Scientist: The target is an Immunity protein 63 domain-containing protein from Chloroflexota.

Target sequence: MMLTLSEIEARVNQLAQKIGAPQNILPTYGYSEQSARPHVEVSSVAYSYVIAERGQELSRYETFDLDELFYRIFADVTFELSIKYELTHRIKIQDSRSIHFQRQVELLSMLSPAWAERESQEHEEILKRYPFDDSASI

Starting minibinder: MDYFEELIELLSNDKDVKKEGNKYELEKKNVKIKAVTLGKNLIIISLKINGKEFFIYYVRHHDSYYGIVRDDDGERKLSRFEILELILEALESD

Here is the predicted structure of the unmutated complex.
Amino acid sequence: MMLTLSEIEARVNQLAQKIGAPQNILPTYGYSEQSARPHVEVSSVAYSYVIAERGQELSRYETFDLDELFYRIFADVTFELSIKYELTHRIKIQDSRSIHFQRQVELLSMLSPAWAERESQEHEEILKRYPFDDSASI
Amino acid sequence: MDYFEELIELLSNDKDVKKEGNKYELEKKNVKIKAVTLGKNLIIISLKINGKEFFIYYVRHHDSYYGIVRDDDGERKLSRFEILELILEALESD
């Protein structure tokens, strides 16, 4: 049984409060601002997490699983928070990922240890392909 | 086309942008660009256009890209359209 948009919004707000996420980096519900800000749609069979801009659908992630939906939302929310944290704590001669990868996992762990572990595994895969490189800094 | 690749092609194909390894630079009277890439995972861009400064962080995460910009008003998410428009404005300035 699918949650309503209002129920999804309430749960997202509860989780956002735990990590201090401001309202403007959370998705919208049932409509698109036609911007980089994602929105959530609900059908009888799926939850969708969508980015649309200038009349074009740029991405769509669909799942019937609430945990998957909230993970996808909060992987994005914590990623944005971690990047903003890194930008205010930048070390110009250091690969920025050394700071924001760690910060994102810390934030996710406040919501779900399972989400934090899952995101940490994504970081490990990225680092296998693109190892830390302090020259990729300005 | 991959949005990251589109951005890199824009920088690489401009005749006035100097490339050295993973770094790109342009400096004109009213425009300054510095960018650095890390494969197809990350590009960091420092822009100055007519006295306005932008710091852009464009990064692959999962199957998507996130563009975050810092300017005088703070940090906000930008779409790929907005990032490309900023870069084009900088490249077209004299």

All structures and outcomes here are computed, with effects judged from interface scores rather than experiments.

The first mutant is Ala35Glu, in binder strand 3, where alanine has no lasting hold on the target. What happens?

Colleague: It is inferior by the score. Glutamate finds no partner either, and binder Phe55 leaves target Leu87 while other contacts form. The longer, charged side chain may shift the binder's seating.

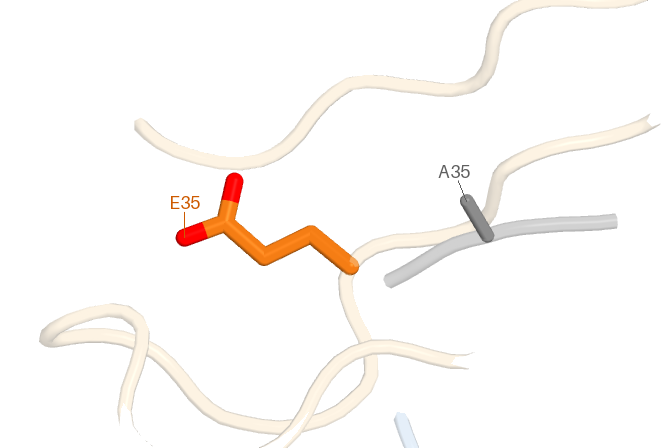
Ala35Glu, with no target residue near enough to draw; close-ups show old side chains gray, new ones orange and target residues blue. The close-ups each come from a single predicted structure, whose polar contacts are dashed; only those that persist from model to model count as bonds in the text.

Scientist: And Thr37Ile, on the same strand? The threonine just grazes target Ala136.

Colleague: That is far inferior. Isoleucine makes no persistent contact, and binder Ser79 and Phe81 lose target Glu53 and Leu58, respectively. Such distant losses suggest an altered pose.

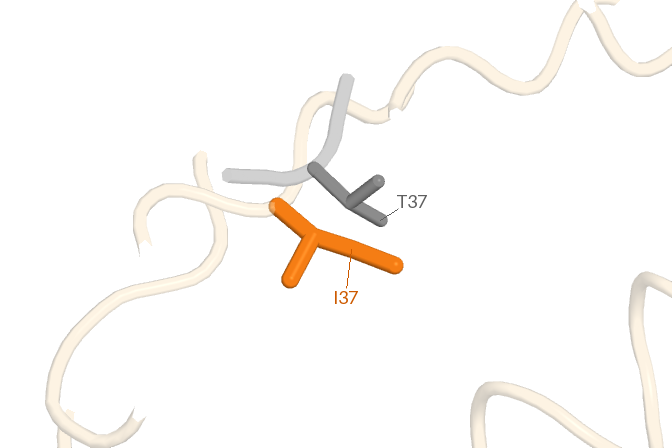
Thr37Ile, with no target residue within drawing range.

Scientist: Next door, Leu38 rests against target Arg97, Tyr130 and Ala136. What about Leu38Ala?

Colleague: The score finds it inferior. Alanine only brushes those residues and Asp95, so leucine's bulk probably fills this space.

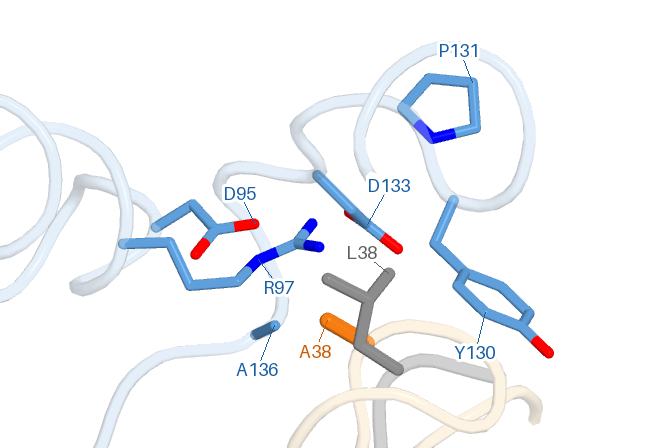
Leu38Ala with target Asp95, Arg97, Tyr130, Pro131, Asp133 and Ala136.

Scientist: How does Asn41Gln fare in strand 4, where asparagine leans on target Tyr130?

Colleague: It is superior by the score and becomes the reference. Glutamine keeps Tyr130 and reaches target Arg97 and Ile126, probably thanks to its extra methylene. Binder Lys77 also trades a salt bridge with target Glu80 for a hydrogen bond to target Ala36's backbone.

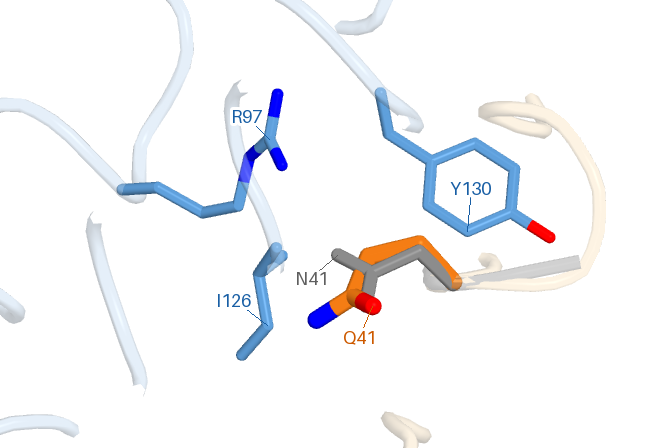
Asn41Gln with target Arg97, Ile126 and Tyr130.

Scientist: Loop residue Ser79 hydrogen-bonds to target Glu53. What does Ser79Gln do?

Colleague: It comes out inferior. Glutamine lies against target Ser35 and Glu53, but the side-chain hydrogen bond goes. Binder Arg80's backbone bonds to Glu53 instead, and binder Phe81 leaves target Leu58. The loop seems to suit a short donor.

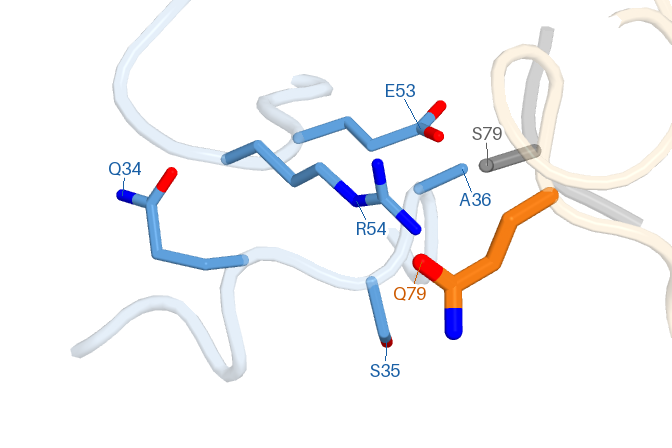
Ser79Gln with target Gln34, Ser35, Ala36, Glu53 and Arg54.

Scientist: Take Tyr66Phe, in strand 6. The tyrosine sits against target Phe79, Glu80 and Ile83, and hydrogen-bonds to Glu80.

Colleague: This mutant is superior, so the reference now carries Gln41 and Phe66. The ring keeps its neighbors without the hydrogen bond. Perhaps that bond doesn't repay the cost of stripping water from a hydroxyl beside a hydrophobic patch.

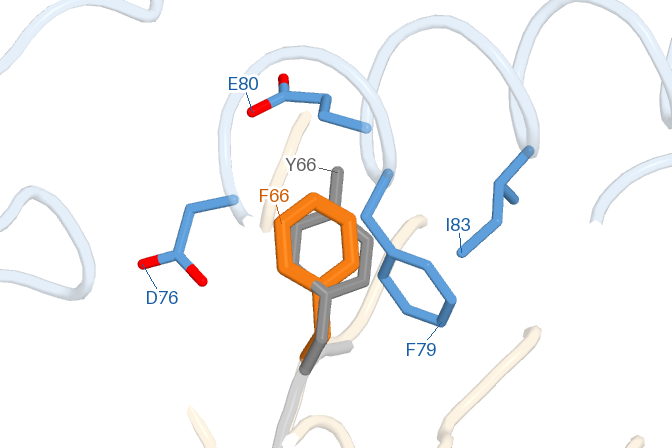
Tyr66Phe with target Asp76, Phe79, Glu80 and Ile83.

Scientist: What of Leu78His, at a loop position that skims target Ala36?

Colleague: By the score, it is far inferior. Histidine holds no target residue, and binder Lys77 stops resting against Ala36. Leucine may support the loop's shape, though the contacts hardly explain so large a drop.

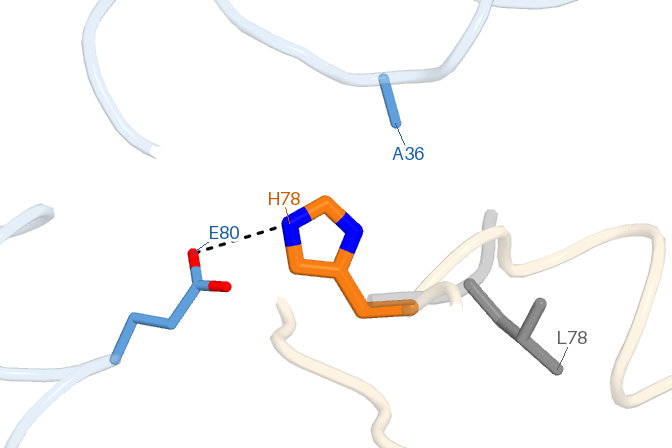
Leu78His with target Ala36 and Glu80.

Scientist: Back in strand 3, Ala35 now brushes target Ile138. How about Ala35Trp?

Colleague: It is inferior. Tryptophan gets no better grip on Ile138, while binder Leu38 loses target Ala136 and binder Gln41 loses target Arg97. Together with the glutamate result, this suggests the position prefers a small side chain.

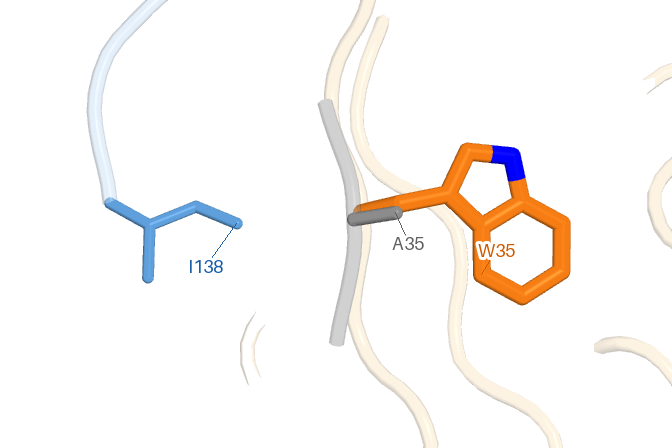
Ala35Trp with target Ile138.

Scientist: Consider Glu75Asp with Glu85Gln. In strand 7, Glu75 lightly meets target Lys84, Leu87 and Thr88; in helix 2, Glu85 forms a salt bridge with target Arg54.

Colleague: The pair scores level with the reference, which stays. Asp75 settles against Lys84, Gln85 only grazes Arg54, and binder Arg70 gains a hydrogen bond to Thr88. The changes could offset each other, or each could matter little.

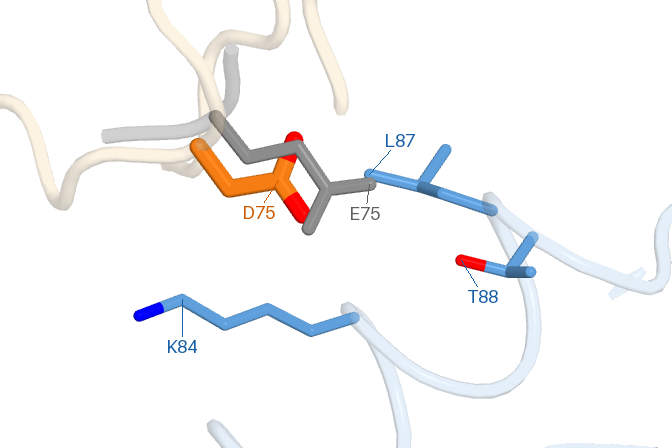
Glu75Asp with target Lys84, Leu87 and Thr88.

Scientist: And Tyr57Lys, in strand 5? The tyrosine contacts target Ile83, Ser96 and His100, hydrogen-bonding to the last two.

Colleague: The score is comparable, and tyrosine remains. Lysine keeps the Ser96 bond, touches target Leu87 and forms a salt bridge with target Glu86. Losing the ring's contacts and approaching positively charged target Arg90 may cancel those gains.

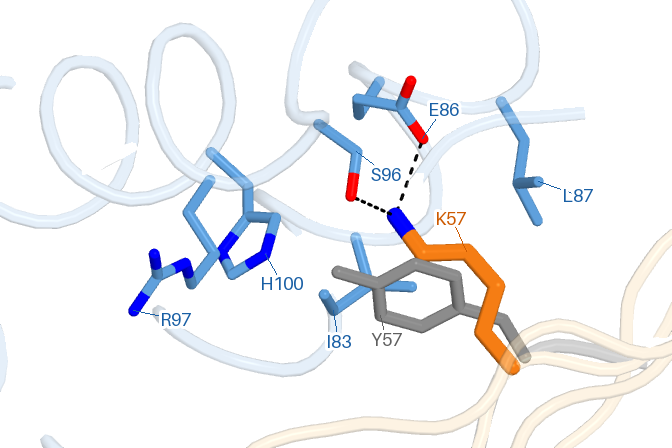
Tyr57Lys with target Ile83, Glu86, Leu87, Ser96, Arg97 and His100.

Scientist: What about Leu38Gln with Phe81Asn? Leu38 now lies against target Tyr130, Asp133 and Ala136, and Phe81, in helix 2, against target Glu53, Arg54 and Leu58.

Colleague: Together they are far inferior. Gln38 hydrogen-bonds to target Arg97 but loses Tyr130 and Asp133, while Asn81 loses Leu58. Giving up hydrophobic surface is the likely cost. That fits Leu38Ala, although the blame can't be divided here.

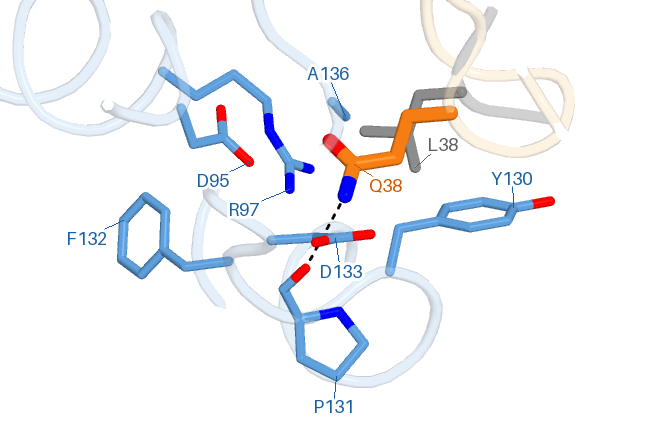
Leu38Gln with target Asp95, Arg97, Tyr130, Pro131, Phe132, Asp133 and Ala136.

Scientist: Then Ser64Ala with Arg80Ile. Ser64, in strand 6, has no regular target partner, and Arg80, in helix 2, rests on target Leu58.

Colleague: The score rates this mutant superior, and both replacements join the reference. Neither new residue keeps up a target contact. Binder Tyr3 gains a hydrogen bond to target Gln56, while binder Tyr57 loses its bond to target Ser96. The benefit may be indirect, and neither replacement can be credited alone.

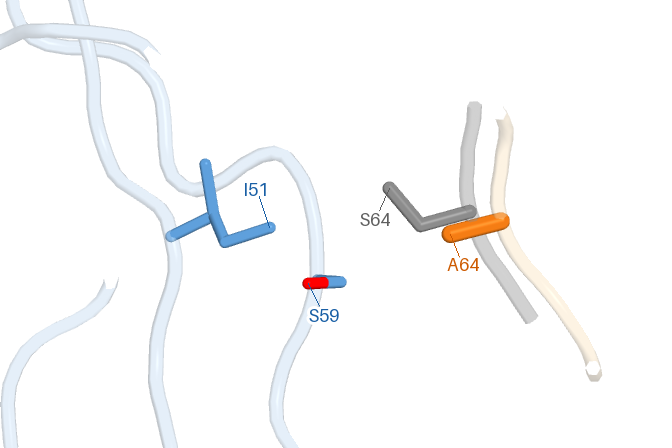
Ser64Ala with target Ile51 and Ser59.

Scientist: How do Arg70Leu and Leu84Phe do together? Arg70, in strand 6, hydrogen-bonds to target Leu87's backbone near the like charge of target Arg90. Leu84, in helix 2, doesn't engage the target.

Colleague: They are inferior by the score. Leu70 merely skims Leu87, Phe84 finds no partner, and binder Glu75 loses Leu87. The missing backbone bond may outweigh any relief from repulsion, or phenylalanine may disturb the binder's fold.

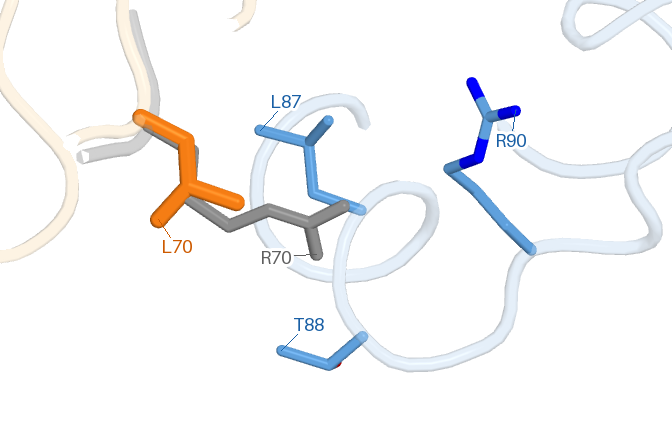
Arg70Leu with target Leu87, Thr88 and Arg90.

Scientist: And Glu85Trp, at the residue that pairs with target Arg54?

Colleague: The score hardly moves, so glutamate stays. Tryptophan makes no lasting contact, which suggests the salt bridge contributes little, consistent with the mutant containing Gln85.

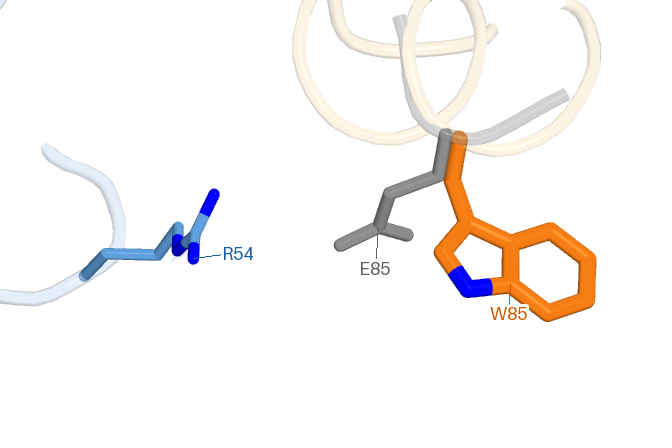
Glu85Trp with target Arg54.

Scientist: Loop residue Lys40 grazes target Tyr130. What does Lys40Asp bring?

Colleague: A virtual tie, and it isn't kept. Aspartate hydrogen-bonds to Tyr130, but binder Gln41 loses target Ile126, and binder Tyr57 swaps target His100 for Glu86, Leu87 and Arg90. Gains and losses apparently balance.

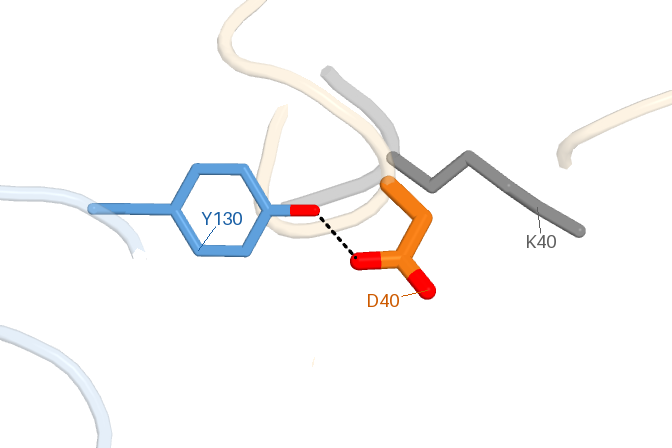
Lys40Asp with target Tyr130.

Scientist: What about Lys77Arg, in strand 7? Lysine nestles against target Ala36 and hydrogen-bonds to its backbone.

Colleague: It is on a par with the reference, which keeps lysine. Arginine preserves both interactions and also touches target Glu80, while binder Tyr57 makes the same swap. Either long, positive donor seems to serve.

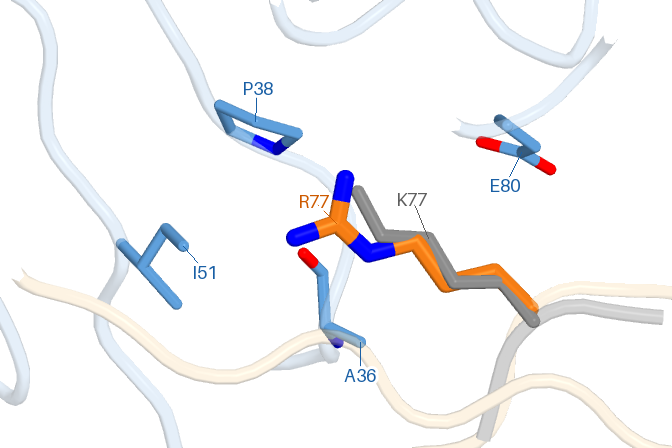
Lys77Arg with target Ala36, Pro38, Ile51 and Glu80.

Scientist: And His61Tyr, in strand 5? Histidine contacts target Ala75, Asp76 and Phe79, with a hydrogen bond to Asp76.

Colleague: It is equivalent by the score, so histidine stays. Tyrosine gives up Asp76 and bonds to target Gln104 and Glu119, but binder His62 loses target Glu119 and Glu122. This looks like an even exchange.

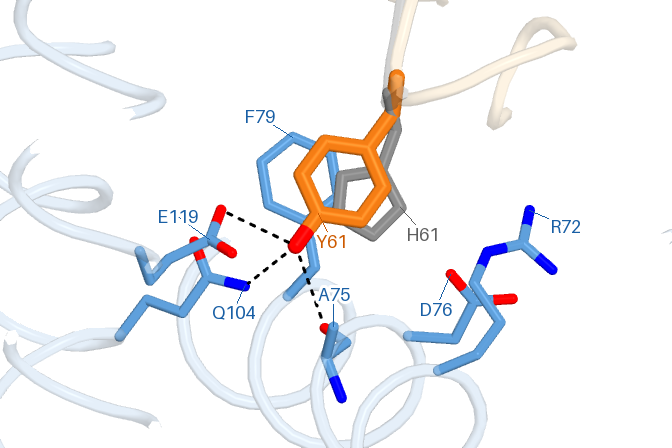
His61Tyr with target Arg72, Ala75, Asp76, Phe79, Gln104 and Glu119.

Scientist: Which design is best overall?

Colleague: The one carrying Asn41Gln, Tyr66Phe, Ser64Ala and Arg80Ile. It is far superior to the start by the score, with a confidently predicted interface.

Final sequence: MDYFEELIELLSNDKDVKKEGNKYELEKKNVKIKAVTLGKQLIIISLKINGKEFFIYYVRHHDAYFGIVRDDDGERKLSIFEILELILEALESD

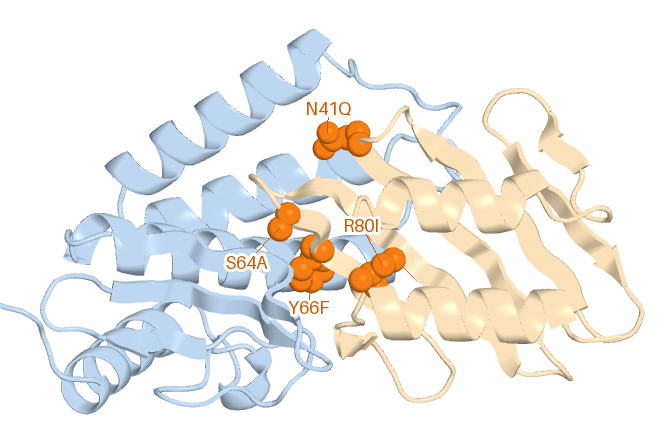
The final complex, with the target pale blue, the binder pale orange and side chains differing from the start as orange spheres.

Scientist: So what does this target want from a binder?

Colleague: The predictions favor hydrophobic cover for the target helix bearing Phe79, Ile83 and Leu87. Binder Phe55, Val59, Phe66 and Ile68 supply it, with phenylalanine preferred to tyrosine at 66. Near target Tyr130, they favor leucine's bulk at binder position 38 and glutamine's reach at 41. Binder Phe81 covers target Leu58, though it was never changed alone.

Among polar contacts, they favor a short donor at binder 79 for target Glu53 and accept lysine or arginine at 77 for target Ala36's backbone. Binder Arg70's backbone bond may help too. Binder Ala64 and Ile80 are supported only as a pair, while positions 40, 57, 61 and 85 tolerate the alternatives tried.

The predictions argue against enlarging binder Ala35, putting isoleucine at 37 or histidine at 78, and trading hydrophobic contacts for polar ones at 38 and 81 together. An added hydrogen bond or salt bridge does not by itself mean better predicted binding.